Client: What chemical problem does this site on lamin-A-like isoform X1 from Mugil cephalus pose?

Consultant: A binder has to span a charged helix dotted with aliphatic side chains and a set of strands where aromatic rings lie beside acids, covering the greasy patches without stranding the charges. Nothing here comes from an assay, and every structure and effect on binding is a model's prediction.

Client: The target sequence is: MSWRRTKLLLPSLSGLFTQVNELKEEKKRLEKELKKTKDEKEKAKRLKEEEKKRERAGKEVETLKRKLEIESERIKREQTQNSSSSDSQETSGDITEFIDPNCDYIGLINWSDQDKPLGGRQLKVQINNRKPITYTFDPSMKLKAEKEVTLYRPGCGQHHPDTGDLVWEELKSWMPGNRVQASLQ

The starting design, a minibinder of 71 residues, is: SAEADMRRLERFFERAARRGFSYATARQIAASYYRRVRGSFSVEEELEFLRLPFRGAERIRRLEEERRRRQ

The first trial makes Y33N and L50M in the binder. Y33 rests on target W111, and L50 on target V61, L64 and K65. How does affinity change?

Consultant: It probably falls, so the start remains the working design. N33 still meets W111, while M50 trades V61 for L68. Losing a ring beside tryptophan could be the cost, but so could the shifted methionine contact.

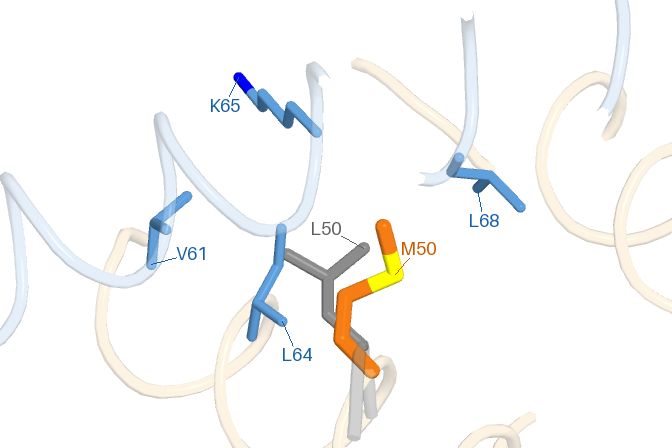
L50M beside target V61, L64, K65 and L68, with the old side chain gray, the new one orange and target residues blue. These views use one predicted model apiece and draw its polar contacts as dashes; a bond that most other predictions lack is treated as absent in the text.

Client: Next come R27F and Y33F, both in binder helix 2. R27 only grazes target E71, and Y33 lies on W111. Is this a stronger or weaker candidate?

Consultant: Far stronger, it seems, and it becomes the working design. F27 lies along target L68, E71, S72 and I75, while F33 keeps W111. Binder Y23 and Q28 gain hydrogen bonds to E71 and S72. A ring covering the helix's greasy face is a plausible cause, though the edits share the credit.

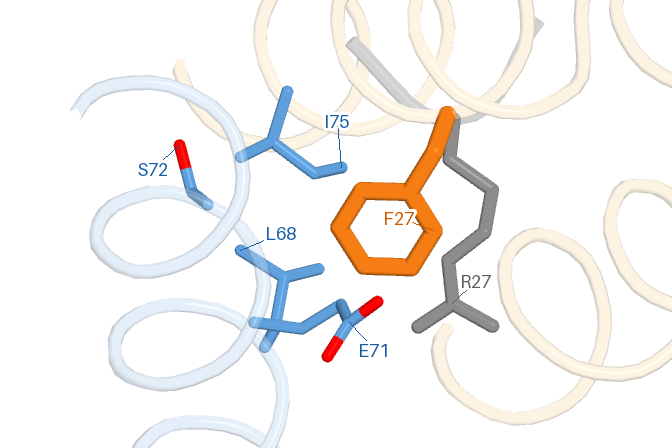
R27F with target L68, E71, S72 and I75.

Client: What is expected of A24V with R35E? A24 brushes target I75, Q79 and P101, and R35 forms a salt bridge with E69 and a hydrogen bond with S72.

Consultant: Probably unchanged binding, so neither is kept. V24 settles against P101, and E35 has no steady partner. Tolerating a charge reversal suggests that salt bridge is worth little.

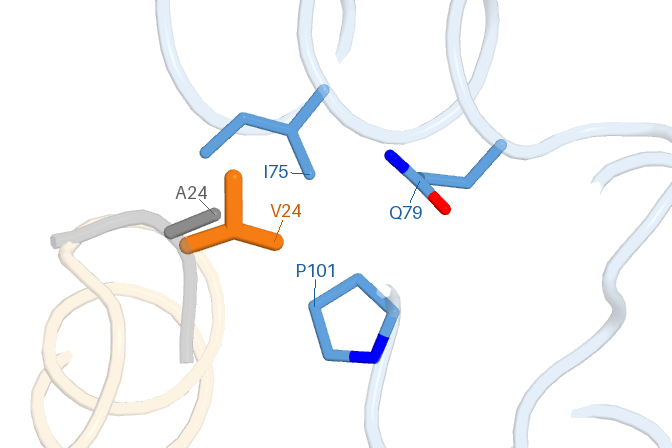
A24V with target I75, Q79 and P101.

Client: What's the verdict on L9A with V43I? L9, in helix 1, skims target W111, and V43, in helix 3, sits on A57.

Consultant: Very unfavorable, with much weaker binding predicted. The binder finds no reliable placement, so there are no contacts to explain it. L9 might support the binder's own fold, or isoleucine might crowd the target helix.

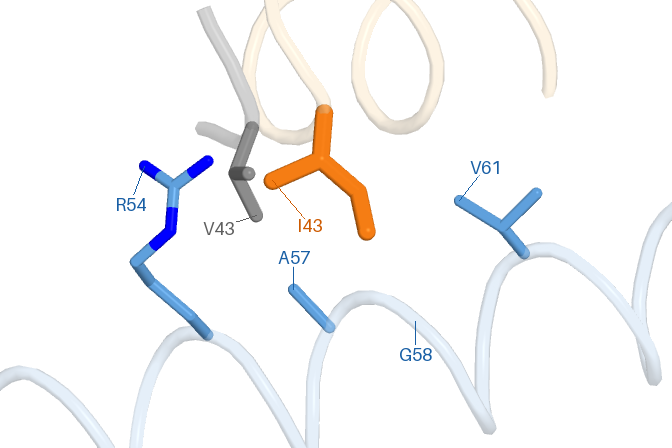
V43I with target R54, A57, G58 and V61.

Client: Suppose the binder carries R35N and P53Y. R35 engages target E69 and S72, and P53 touches L68. How would it fare?

Consultant: Likely on par with the working design, which stays. N35 loses both partners, and Y53 keeps L68. Again the arginine looks dispensable, perhaps because water competes for its partners.

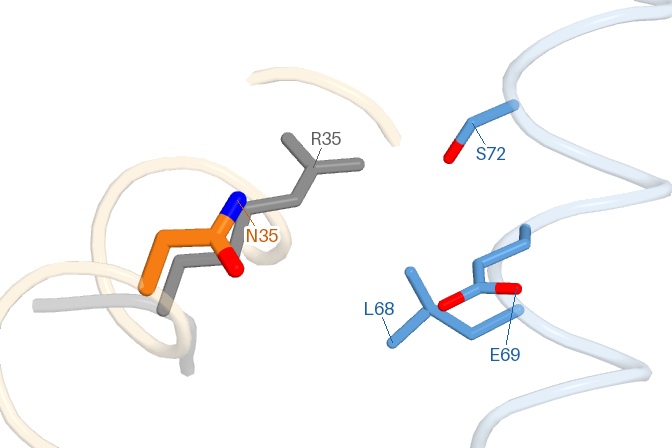
R35N with target L68, E69 and S72.

Client: R19 forms salt bridges with target E148 and D165 and a hydrogen bond with T150, while V43 sits on A57. What do R19Y and V43S do to affinity?

Consultant: They probably leave it unchanged and are dropped. Y19 hydrogen-bonds to E148 and leans on T163, perhaps making up for the lost charge. S43 only skims the target helix, so valine's contact seems minor.

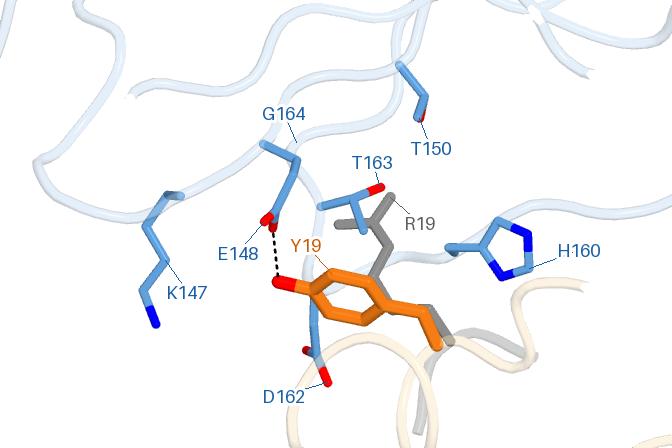
R19Y with target K147, E148, T150, H160, D162, T163 and G164.

Client: Would R19K with F54I be stronger or weaker? R19 has those same partners, and F54, in helix 3, covers target K67 and L68.

Consultant: Neither; it seems equivalent, and the working design stands. K19 keeps the E148 salt bridge but loses D165 and T150, and I54 moves to L64. Arginine's full network appears optional, and an aliphatic side chain seems adequate at 54.

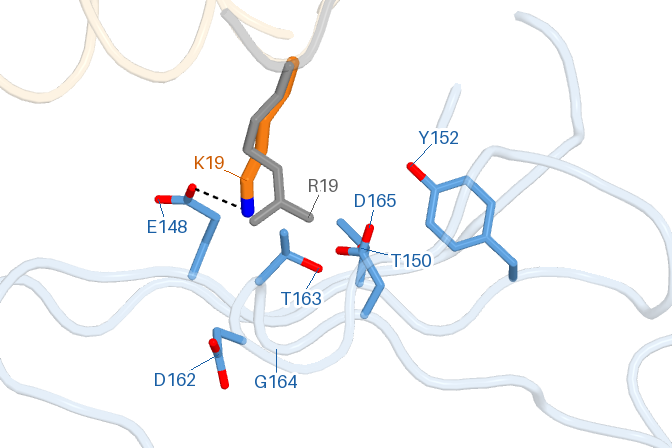
R19K with target E148, T150, Y152, D162, T163, G164 and D165.

Client: What outcome is expected from A31G and L50F? A31 meets target L68, and L50 lies against V61, L64 and K65.

Consultant: Probably greatly diminished binding. G31 has no lasting contact, and F50 leaves V61 for L68, as methionine did. Leucine may fit this spot better, but glycine also removes a methyl group and tends to loosen helices, so either edit could be responsible.

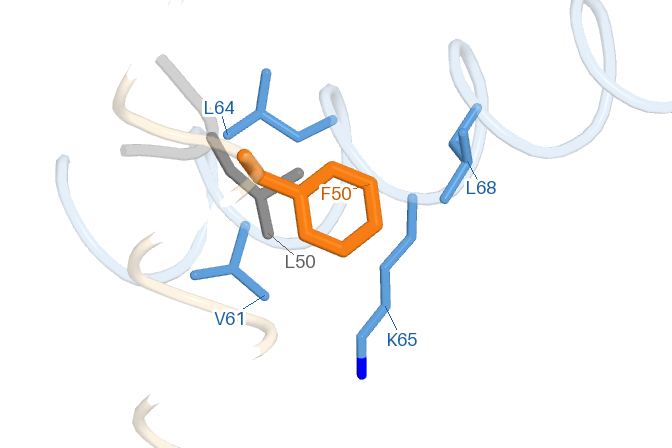
L50F with target V61, L64, K65 and L68.

Client: And the verdict on F21A with E44I? F21, in a binder loop, rests on target F98 and Y105, while E44 hardly reaches R54.

Consultant: Unfavorable, with weaker binding predicted. A21 no longer holds the target, and I44 merely brushes A57. Since position 44 makes little contact either way, the uncovered aromatic patch is the likelier cause.

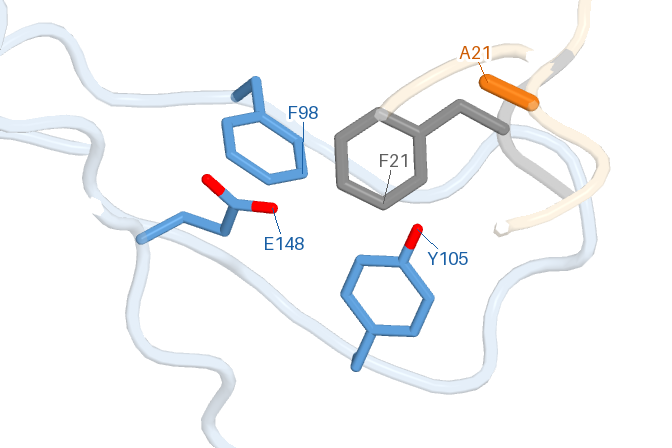
F21A with target F98, Y105 and E148.

Client: How would F21R with F27R fare? F21 covers target F98 and Y105, and F27 spans L68, E71, S72 and I75.

Consultant: Likely far worse than the working design. R21 still touches F98 and hydrogen-bonds to Y105 and T150, but R27 retains only I75. The new polar bonds apparently cannot repay the loss of both rings from greasy surfaces.

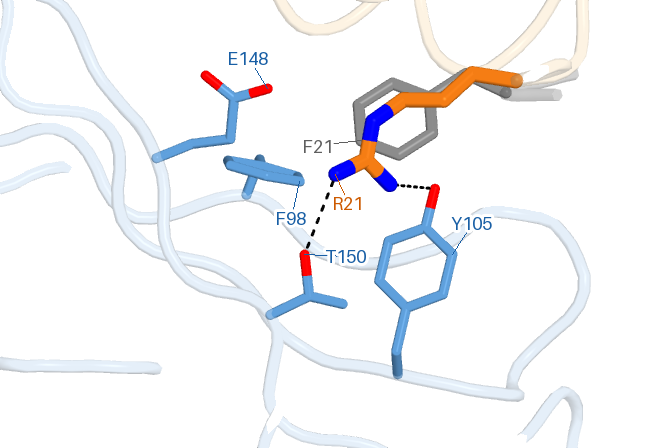
F21R with target F98, Y105, E148 and T150.

Client: How do R35L and L47A affect affinity? R35 pairs with target E69 and S72, and L47, in helix 3, touches A57, E60 and V61.

Consultant: They probably make no difference and are not kept. L35 has no steady contact, and A47 holds A57 and E60 but loses V61. Binder V43 and E44 now lean on target R54, which may compensate.

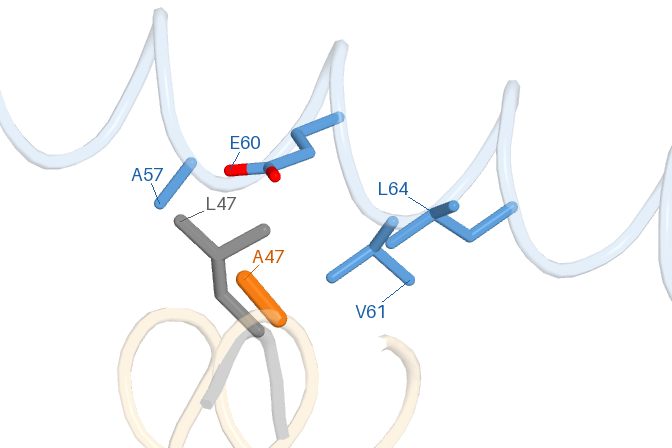
L47A with target A57, E60, V61 and L64.

Client: Consider T25V and Q28F in helix 2. T25 hovers near target F98, P101 and their neighbors, while Q28 hydrogen-bonds to S72 and touches I75. Stronger or weaker?

Consultant: Stronger, it seems, and both enter the working design. V25 nestles against F98 and P101, and F28 gives up the target helix for F98. Together they plausibly bury that ring well enough to outweigh the lost hydrogen bonds.

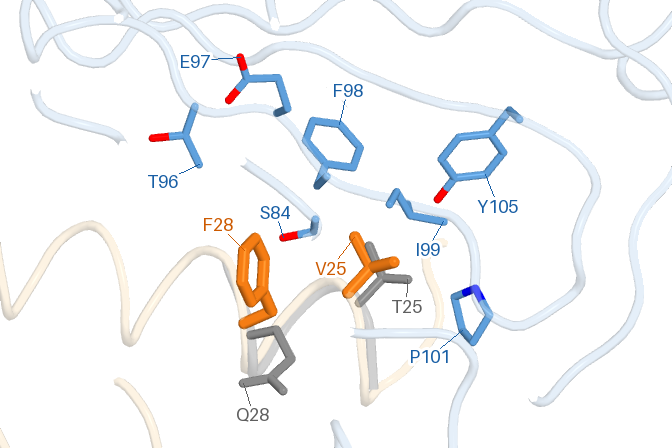
T25V and Q28F with target S84, T96, E97, F98, I99, P101 and Y105.

Client: What is expected of V25F with F28Q? Both current residues touch target F98, and V25 also meets P101.

Consultant: Probably much poorer binding. Q28 regains S72 and I75, while F25 reaches F98 and Y105, and binder F21 loses F98. Glutamine served in earlier working designs, so I suspect the bulky F25 displaces F21, although removing F28 may hurt too.

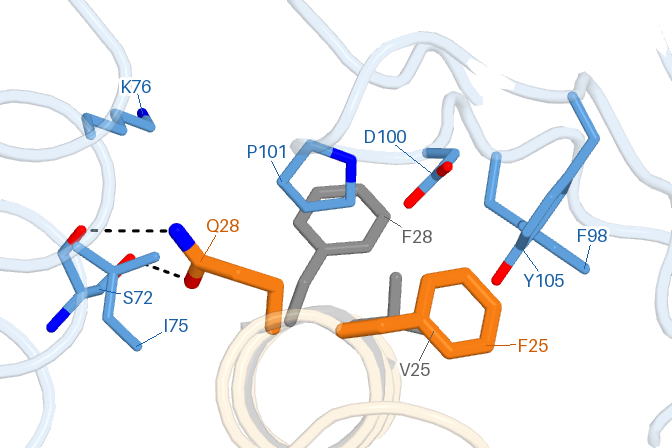
V25F and F28Q with target S72, I75, K76, F98, D100, P101 and Y105.

Client: What's the verdict on S32D with E46Y? S32, in helix 2, is just within reach of target T96, and E46, in helix 3, rests on V61.

Consultant: Strongly unfavorable, with far weaker binding predicted. The binder shifts position, Y46 lands on L68, and binder R8 loses target D113 and E146. D32 still only grazes T96. Added charge or bulk may force the move, but the contacts don't say which.

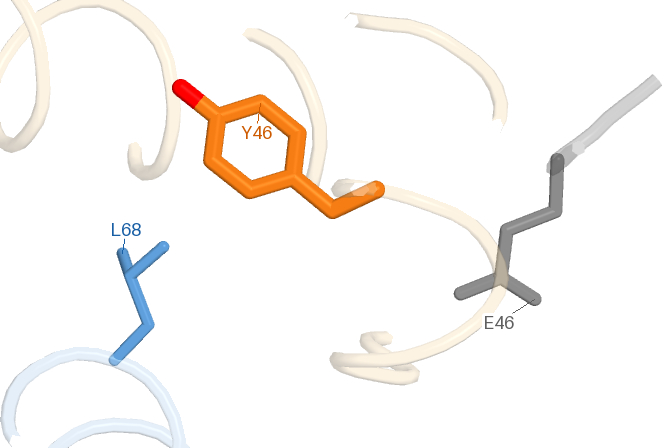
E46Y with target L68, the old binder laid onto the new pose.

Client: How would F27H with E44Q compare? F27 now lies on target L68, E71 and I75, and E44 scarcely meets R54.

Consultant: Likely on par, so the working design is unchanged. H27 keeps the same partners, and Q44 stays marginal, near K53 and A57. A flat ring may matter more at 27 than phenylalanine's full greasiness.

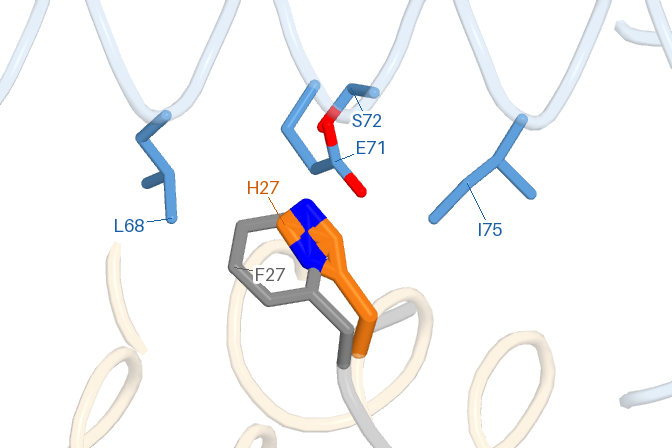
F27H with target L68, E71, S72 and I75.

Client: What do F12Y and F33I do to affinity? F12, in helix 1, touches target I109 and W111, and F33 also rests on W111.

Consultant: They probably lower it. Y12 loses steady contact, I33 stays on W111, and binder R8 loses its salt bridges to D113 and E146. The hydroxyl may suit this nonpolar patch poorly, or W111 may prefer a ring at 33, as the asparagine variant also hints.

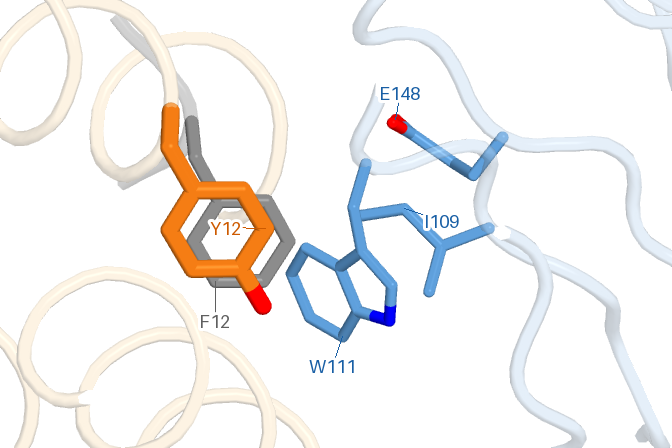
F12Y with target I109, W111 and E148.

Client: Which design is best overall?

Consultant: The one carrying T25V, R27F, Q28F and Y33F, predicted to bind far better than the start through a confidently modelled interface: SAEADMRRLERFFERAARRGFSYAVAFFIAASFYRRVRGSFSVEEELEFLRLPFRGAERIRRLEEERRRRQ

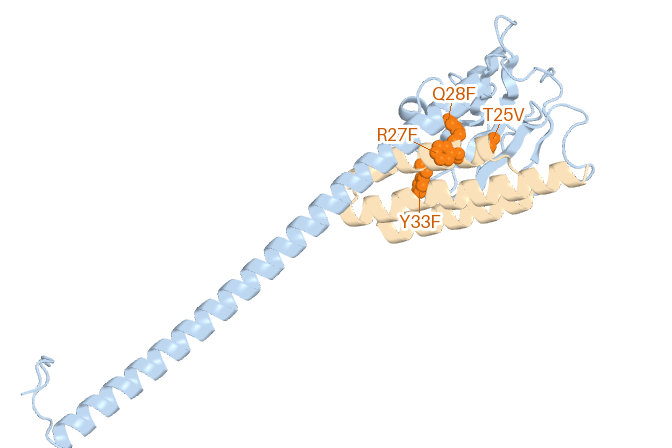
The whole final complex, with the target pale blue, the binder pale orange and side chains that differ from the start as orange spheres.

Client: So what does this target want from a binder?

Consultant: The predictions favor nonpolar cover on both surfaces, though paired edits leave individual credit uncertain. On the strands, they favor binder F21, a compact V25 and F28 around target F98, with F12, I29 and F33 around W111. On the helix, they favor a ring at binder position 27, phenylalanine or histidine, over target L68 and I75, with A31 against L68 and L50 against V61 and L64.

Binder R8, R11 and R15 pair with target acids but are never varied, while positions 19, 35, 44, 47 and 54 appear tolerant. The predictions caution against stripping rings from 21, 27 or 33, adding a hydroxyl at 12, placing a large ring at 25 or replacing L50. They also disfavor glycine at 31 and the combinations L9A with V43I and S32D with E46Y.